Designing a minibinder against hemerythrin, one residue at a time

The target is hemerythrin, a member of a family of proteins that bind oxygen at a pair of iron atoms. The sequence used here may be a single domain of it.

Target sequence: MPFDFKWKEEYSMHVQEIDQQHKKMIGMISDLFDSINKKDTKEKLGGILDELIKYAGYHFATEEKYFVLFNYENTEEHINEHHKFTAKVLDLQKKYLNHEIEISFELIDFLEDWLLYHLLESDKKYIKCFTEHGLK

The binder is a minibinder of 78 residues, and the starting design is the first reference.

Starting design: SVRARLRDLRNARLTAYLYTQDDQFRIDAFAEGYEMTSDPKIKAVNRNLIDALKVSRAEYVAAFNSLTAQIAEAEKLL

Modelled complex:
């Protein structure tokens, strides 16, 4: 199956630290895709998913730090989006450990769709706030 | 069954572990934010968030430790 979720310049928040983290998350989703294609073990697939979940938490904490520092007007709404994603992927991780679902290309589609929403719909709203406060 | 209980205990421990890590990420981030500002109101907001997160993190650590002990006891019954 072709996978073409790659970094595009339209994804940039014009903040280097944030863009590097988004690029890393795109790469981790690509790694999970490649591991499914190679038919890697359930343990290896679960490990990649676990690392992606942790990295997402680290990334969200970085954004939330700036929301508080800059008194971003949509802080509460954006933090709630982060919490919903975290709860969803933990639920999926528990289901796969219990053999209720498999790590599959459908999970990849979910992760890709969510990250694109995060970048293009939610994160773009904070660009003005972050750049006005001097982030580059 | 013992196996079903072990599965539930391990899932609960995974949850406690991951939320411990999430709390720590935010504690570290807000500590950085605290040092990056000289505005006393923003410093106070960061400190209050850090204090609440430390309480939350301690609760998840306690849950993780309790679940680890319960798992060890249940494993003896296999």
């Amino acid at each position: 199956m072709p996978f073409d979720f790659k970094w595009k310049e339209e994804y940039s928040m014009h903040v280097q630290e944030i863009d590097q983290q988004h690029k890393k998350m795109i790469g981790m989703i690509s790694d999970l895709f490649d591991s499914i294609n190679k038919k890697d073990t359930k343990e290896k697939l679960g490990g990649i998913l676990d690392e992606l979940i942790k990295y997402a938490g680290y990334h969200f904490a970085t954004e939330e730090k700036y929301f508080v520092l800059f008194n971003y007007e949509n802080t509460e709404e954006h933090i709630n989006e982060h919490h919903k994603f975290t709860a969803k992927v933990l639920d999926l991780q528990k289901k796969y450990l219990n053999h209720e679902i498999e790590i599959s290309f459908e999970l990849i589609d979910f992760l890709e769709d969510w990250l694109l929403y995060h970048l293009l719909e939610s994160d773009k709203k904070y660009i003005k706030c972050f750049t006005e406060h001097g982030l580059k | 069954s013992v196996r079903a209980r072990l599965r539930d205990l391990r899932n609960a421990r995974l949850t406690a572990y991951l939320y411990t890590q999430d709390d720590q990420f935010r504690i570290d981030a807000f500590a950085e934010g605290y040092e990056m500002t000289s505005d006393p109101k923003i410093k106070a907001v960061n400190r209050n968030l850090i204090d609440a997160l430390k309480v939350s993190r301690a609760e998840y650590v306690a849950a993780f430790n309790s679940l680890t002990a319960q798992i060890a006891e249940a494993e003896k019954l296999l």

All structures and outcomes below are computed, not measured, so whether any of these designs really binds is unknown.

The starting design sits across two helical stretches of the target, one running from about D50 to L69 and the other from about T86 to N98. The binder's first helix does most of the work. Near its beginning, R7, N11, L14 and T15 meet the target's N98, K94 and Q93. In the middle, Y17, L18 and Y19 reach K54 and L90, while F25 lies over K54, G57 and Y58. Further along, R26 pairs with E64, A29 and F30 settle around K65, and E32 pairs with K65. M36 and T37 meet L69, and the second helix adds I42, V45 and L49 against L69 and V68. The site is therefore mixed: greasy patches of leucine and valine, with charged lysines and glutamates between them.

The first variant carries F25L. In the reference, F25 is a binder residue in the middle of helix 1, resting against the target's K54, G57 and Y58. The variant is predicted to bind worse, so the reference stays. L25 keeps only G57, and the whole binder shifts: Y17 now meets K94, L18 meets D91 and Y19 meets H83, while R7, N11 and T15 lose their contacts with N98 and K94. Losing the packing against Y58 may be part of the reason.

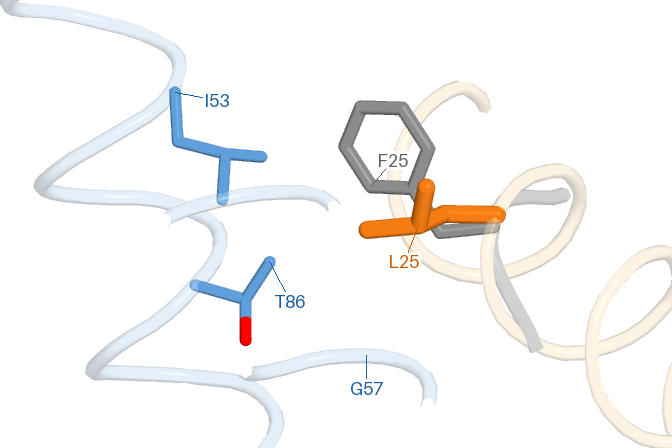
F25L, with the old side chain gray, the new one orange and target residues I53, G57 and T86 blue; the old binder is laid onto the new pose. Dashes in these pictures mark polar contacts in a single prediction; the description keeps to bonds found in a majority of the models.

The next variant is T37N, in the loop after helix 1, where T37 touches the target's L69. This swap is predicted to be highly damaging and is not kept. The model no longer places the binder with any confidence, so there are no new contacts to read. Asparagine is more polar than threonine, which probably suits a leucine neighbor less well.

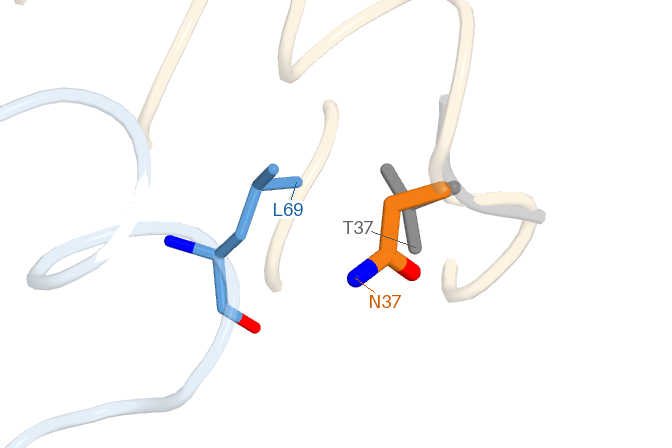
T37N beside target residue L69, with the variant laid onto the earlier design's pose.

R26N comes next. The binder's R26 lies against A61 and forms a salt bridge with the target's E64. Predicted affinity is far lower, and R26 remains in the reference. Here too the model finds no binding arrangement it trusts. Asparagine has no charge to offer E64, a likely part of the loss.

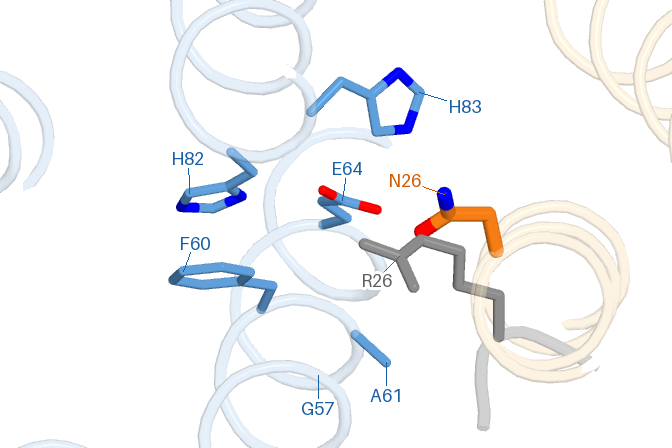
R26N, with target residues G57, F60, A61, E64, H82 and H83.

The following variant has E32Y. E32 sits late in helix 1 and forms a salt bridge with the target's K65. The swap is expected to reduce affinity greatly, so the glutamate is retained. No reliable pose emerges. Tyrosine is neutral and much bulkier, so it cannot replace the charge pairing and may also crowd the site.

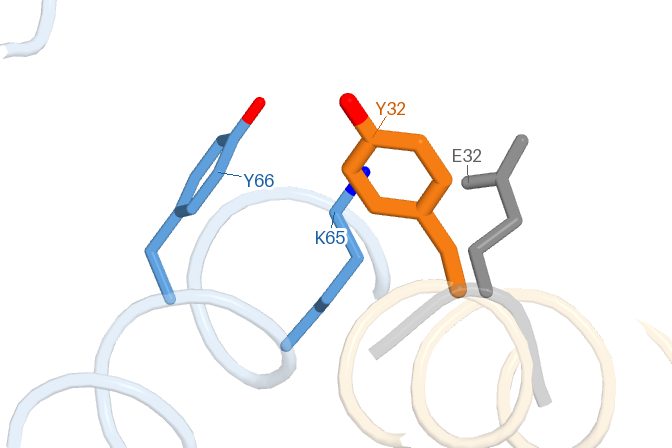
E32Y beside target residues K65 and Y66, with the variant laid onto the earlier design's pose.

L18T changes a leucine in the middle of helix 1 that rests against the target's L90. Predicted binding is much weaker, and the reference is unchanged. The placement of the binder becomes uncertain. Threonine is smaller and more polar than leucine, so it probably covers L90 less well.

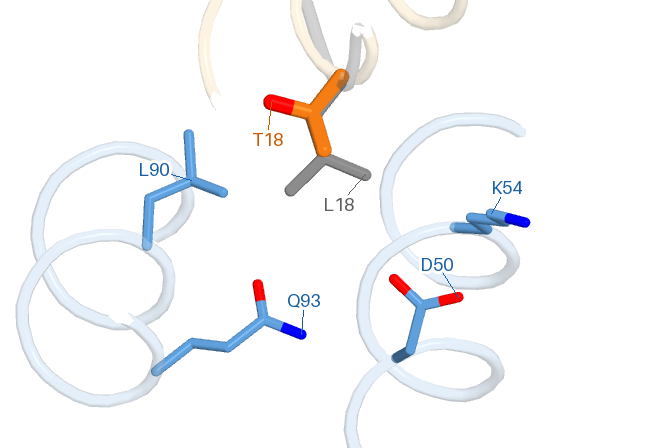
L18T, with target residues D50, K54, L90 and Q93; the variant is laid onto the earlier design's pose.

R26G returns to the arginine that touches A61 and pairs with E64, this time removing the side chain altogether. The variant is predicted to bind far worse, and R26 stays once more. As with asparagine, the model cannot settle on a pose. Both swaps remove the positive charge facing E64, which fits the shared result.

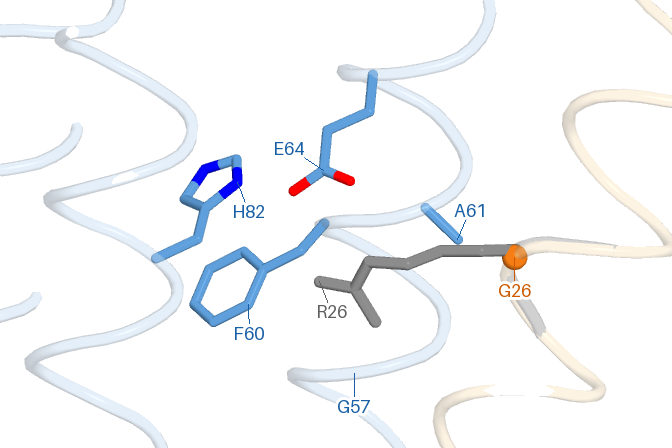
R26G, with target residues G57, F60, A61, E64 and H82; the variant is laid onto the earlier design's pose.

A29R alters a small residue on helix 1 that nestles against the target's A61 and K65. This swap is predicted to be severely damaging and is dropped. The binder loses its confident placement. Arginine is long and positively charged, so both its size and its repulsion from K65 could count against it.

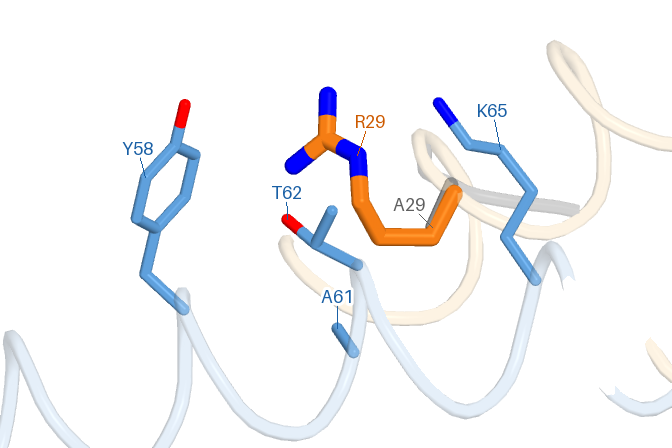
A29R, with target residues Y58, A61, T62 and K65; the variant is laid onto the earlier design's pose.

The next variant joins two swaps, N11D/D22A. N11 lies against the target's K94, while D22 only grazes G57 and T86. Together they are expected to reduce affinity sharply, and neither is carried forward. D11 still meets K94 and gains a hydrogen bond to N98, but it also sits near the like-charged E100. A22 has no lasting contact, Y17 loses K54 and F25 loses G57. Repulsion from E100 may contribute, though the pair cannot show which swap does the harm.

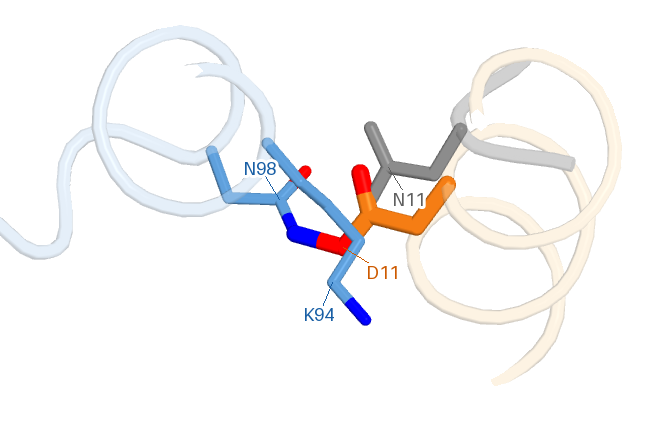
N11D, with target residues K94 and N98.

L67A lies on the binder's second helix, at a position with no lasting contact with the target. The swap is predicted to be advantageous, and A67 becomes part of the new reference. A67 still touches nothing on the target, although L14 now reaches K94 and Y19 reaches T86. These small changes elsewhere do not clearly explain the gain.

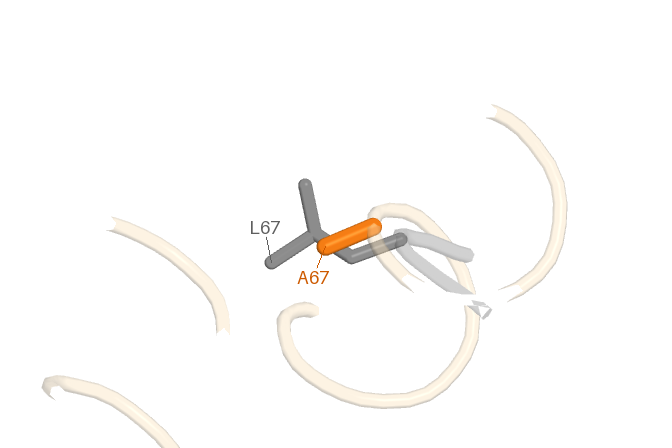
L67A on the binder's second helix, with no target residue close enough to be drawn.

F25M tests position 25 again, against the reference that now holds A67. F25 still covers K54, G57 and Y58. Predicted affinity is much lower, so phenylalanine stays. M25 turns to I53 and L90 instead, and the binder shifts: L18 picks up D91, Y19 picks up H83 and A87, and R7, N11 and L14 lose contacts with N98, K94 and L90 respectively. As with leucine, the contact with Y58 disappears and the pose moves, which may be connected.

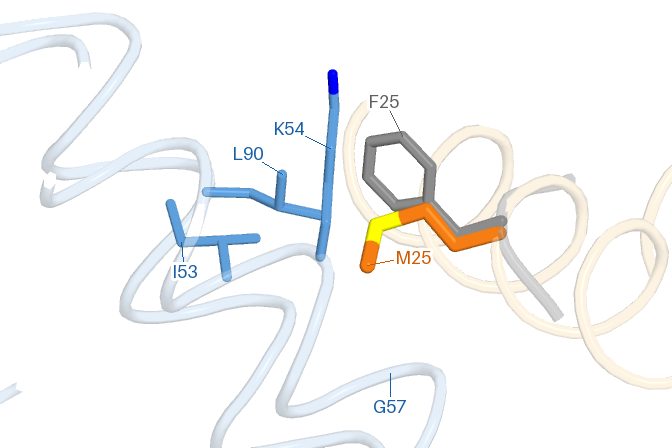
F25M, with target residues I53, K54, G57 and L90; the old binder is laid onto the new pose.

The next variant carries Y17R/N46L. Y17, on helix 1, touches the target's K54 and hydrogen-bonds to it; N46, on helix 2, only brushes V68. The pair is predicted to bind better, and both swaps enter the reference. R17 leaves K54 and forms a salt bridge with D50, while L46 rests against V68. Y19 loses T86 and V45 loses V68. Opposite charges at D50 and a greasy match at V68 are both plausible reasons, but the two effects cannot be separated here.

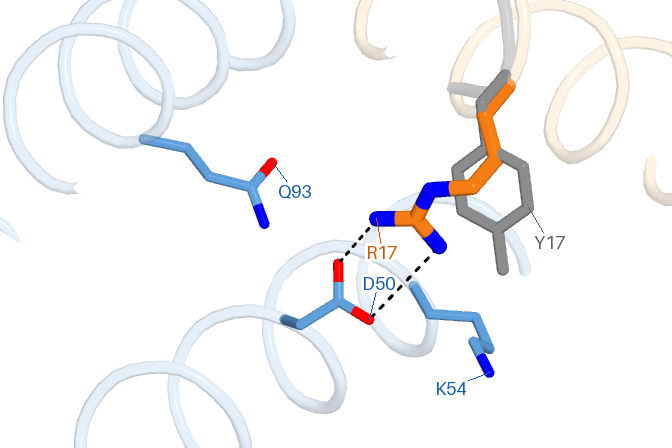
Y17R, with target residues D50, K54 and Q93.

L14H/F25K changes two residues of helix 1. L14 rests against L90, Q93, K94 and L97, and F25 against K54, G57 and Y58. Predicted binding is far weaker, and both original residues are kept. H14 retains L97 and hydrogen-bonds to Q93, while K25 still meets G57 and Y58. N11 and T15 lose K94, and Q21 loses K54. Two more polar side chains now face a partly greasy surface, a likely handicap, but the blame cannot be divided between them.

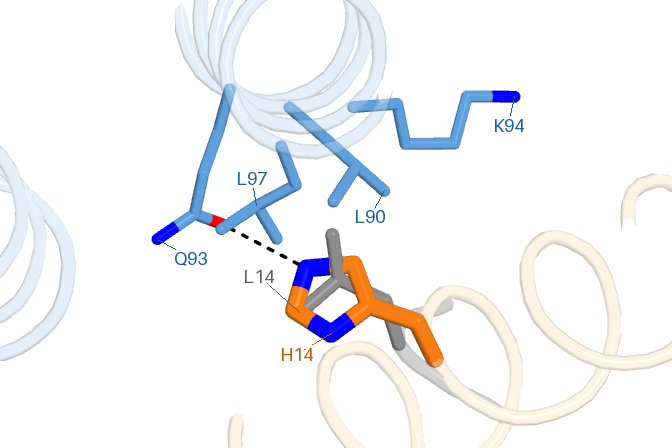
L14H, with target residues L90, Q93, K94 and L97.

Q21E replaces a neutral residue on helix 1 that lies against the target's K54 with a negatively charged one. It is predicted to be tolerated, with no real change in affinity, so the reference keeps Q21. E21 stays against K54 and adds a salt bridge to it. Meanwhile, R17 comes near the like-charged K54 and L14 loses L97, which may offset the new pairing.

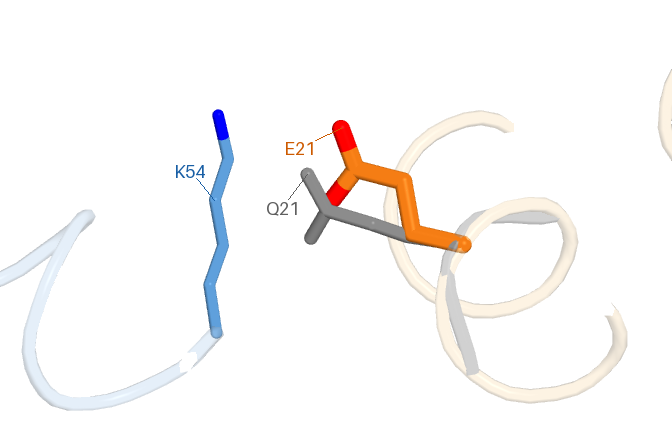
Q21E beside target residue K54.

Q21S/E32D shortens two side chains on helix 1: Q21, which touches K54, and E32, which pairs with K65. Predicted affinity is about level with the reference, which stays as it is. S21 loses its lasting contact, but D32 keeps the salt bridge with K65. R17 again comes near K54. Keeping the negative charge opposite K65 probably helps this variant hold up.

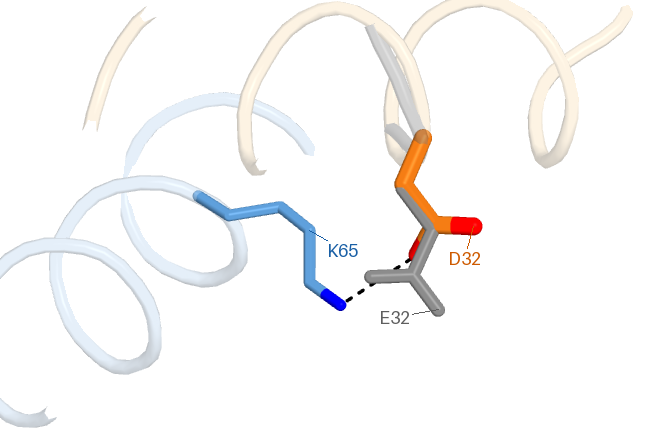
E32D beside target residue K65.

R7S/F25V pairs a swap near the start of helix 1 with another at position 25. R7 touches N98 and forms a salt bridge with E100; F25 covers K54, G57 and Y58. The variant is predicted to bind about as well as the reference, and neither swap is adopted. S7 merely grazes N98, with the E100 pairing gone, while V25 meets Y58 and A61. Retaining Y58 may help explain why valine fares better here than leucine or methionine did, although the background and the partner swap differ.

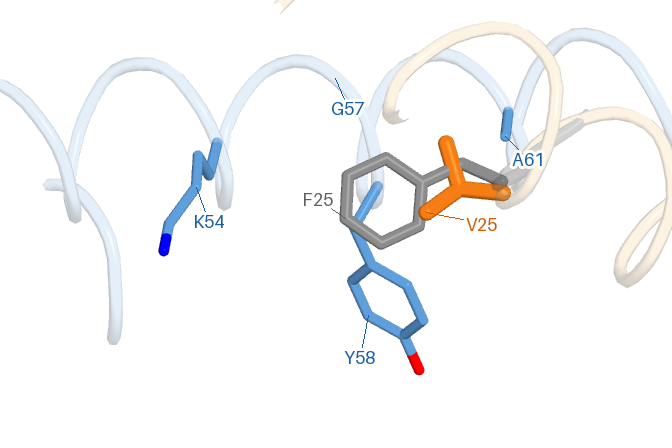
F25V, with target residues K54, G57, Y58 and A61.

M36F sits at the end of helix 1, where M36 lies against K65 and L69. The swap is predicted to be tolerated, neither raising nor lowering affinity noticeably, so M36 remains. F36 has no lasting contact with the target, and R17 comes near K54. This result suggests that the contacts made by M36 are not essential by themselves.

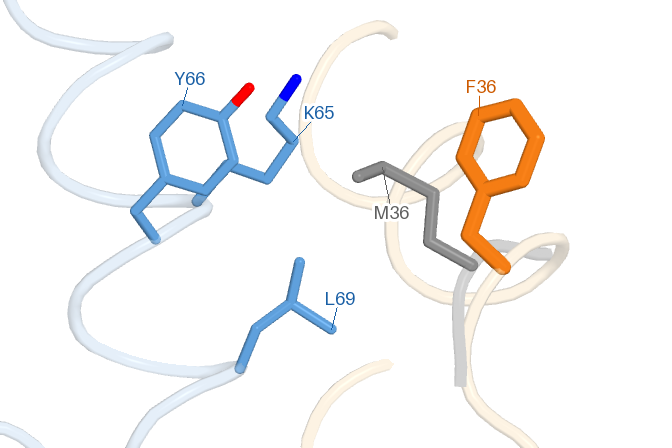
M36F, with target residues K65, Y66 and L69.

D22L/V61I combines D22, which only skims G57 and T86, with V61 on helix 2, which has no lasting contact. Predicted binding is neither stronger nor weaker to any meaningful degree, and the reference is left alone. L22 still only skims the same two residues and I61 touches nothing, while Y19 gains T86 and R17 nears K54. With so little changed at the swapped positions, a flat result is unsurprising.

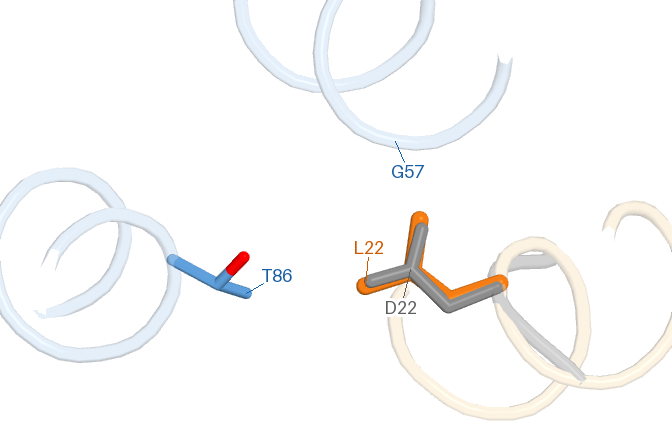
D22L, with target residues G57 and T86.

A29G revisits the alanine beside A61 and K65. This time the swap is expected neither to enhance nor to reduce affinity appreciably, so alanine stays. G29 only grazes K65 and no longer meets A61. Glycine is smaller still and uncharged, so it avoids the bulk and repulsion that arginine would bring.

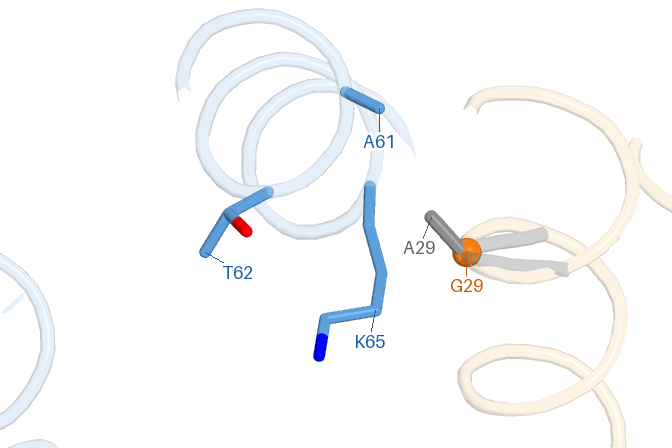
A29G, with target residues A61, T62 and K65.

R17D/F25M reverses the charge at position 17, where R17 pairs with D50, and replaces F25, which covers K54, G57 and Y58. The pair is predicted to be strongly damaging, and the reference stands. D17 pairs with K94 instead, and M25 meets I53, T86 and L90. The binder shifts, with L18 reaching A87 and D91 and Y19 reaching H83, while N11 loses K94 and N98 and L14 loses L90. Since F25M also does badly without R17D, the harm cannot be pinned on the new aspartate.

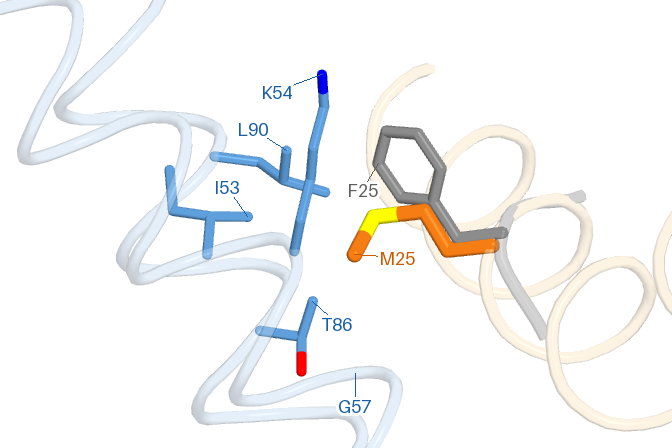
F25M, with target residues I53, K54, G57, T86 and L90; the old binder is laid onto the new pose.

The best design overall is thus the starting design with L67A, Y17R and N46L. Its predicted affinity is far higher than that of the start, and its interface is modelled with confidence.

Final design: SVRARLRDLRNARLTARLYTQDDQFRIDAFAEGYEMTSDPKIKAVLRNLIDALKVSRAEYVAAFNSATAQIAEAEKLL

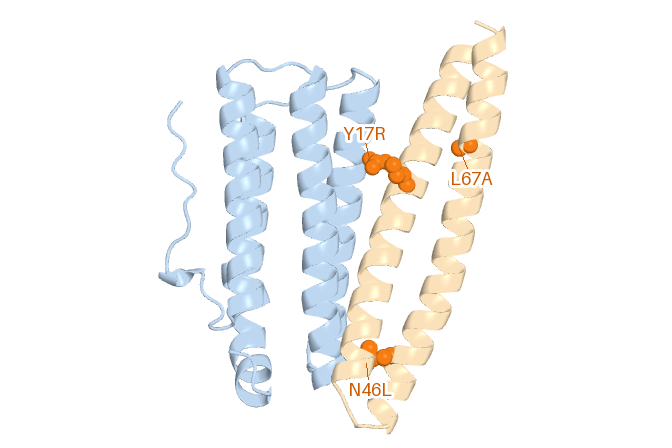
The whole final complex, with the target pale blue, the binder pale orange and the side chains that differ from the start shown as orange spheres.

What does this target want from a binder? The predictions favor a first helix that matches the site's alternation of greasy and charged patches. At position 26, they favor arginine facing E64: both uncharged replacements do very badly. At position 32, they favor a negative charge facing K65, since aspartate is tolerated alongside Q21S but tyrosine is not. Position 18 favors a greasy side chain against L90, and position 14 probably does too, though its only test came with another swap. Position 29 should stay small, with alanine or glycine acceptable and arginine best avoided.

Position 25 calls for more care. Phenylalanine is the safest choice; leucine and methionine lose Y58 and shift the pose, while valine is tolerated together with R7S. The loop residue T37 is best left alone, as asparagine does very badly there. Arginine at 17, facing D50, and leucine at 46, facing V68, are favored as a pair, with their separate shares unknown. Positions 21 and 36 appear forgiving, and so does 22 when leucine is placed there alongside V61I. Finally, the gain from L67A is a reminder that a residue away from the interface can matter to the prediction even when the contacts do not show why.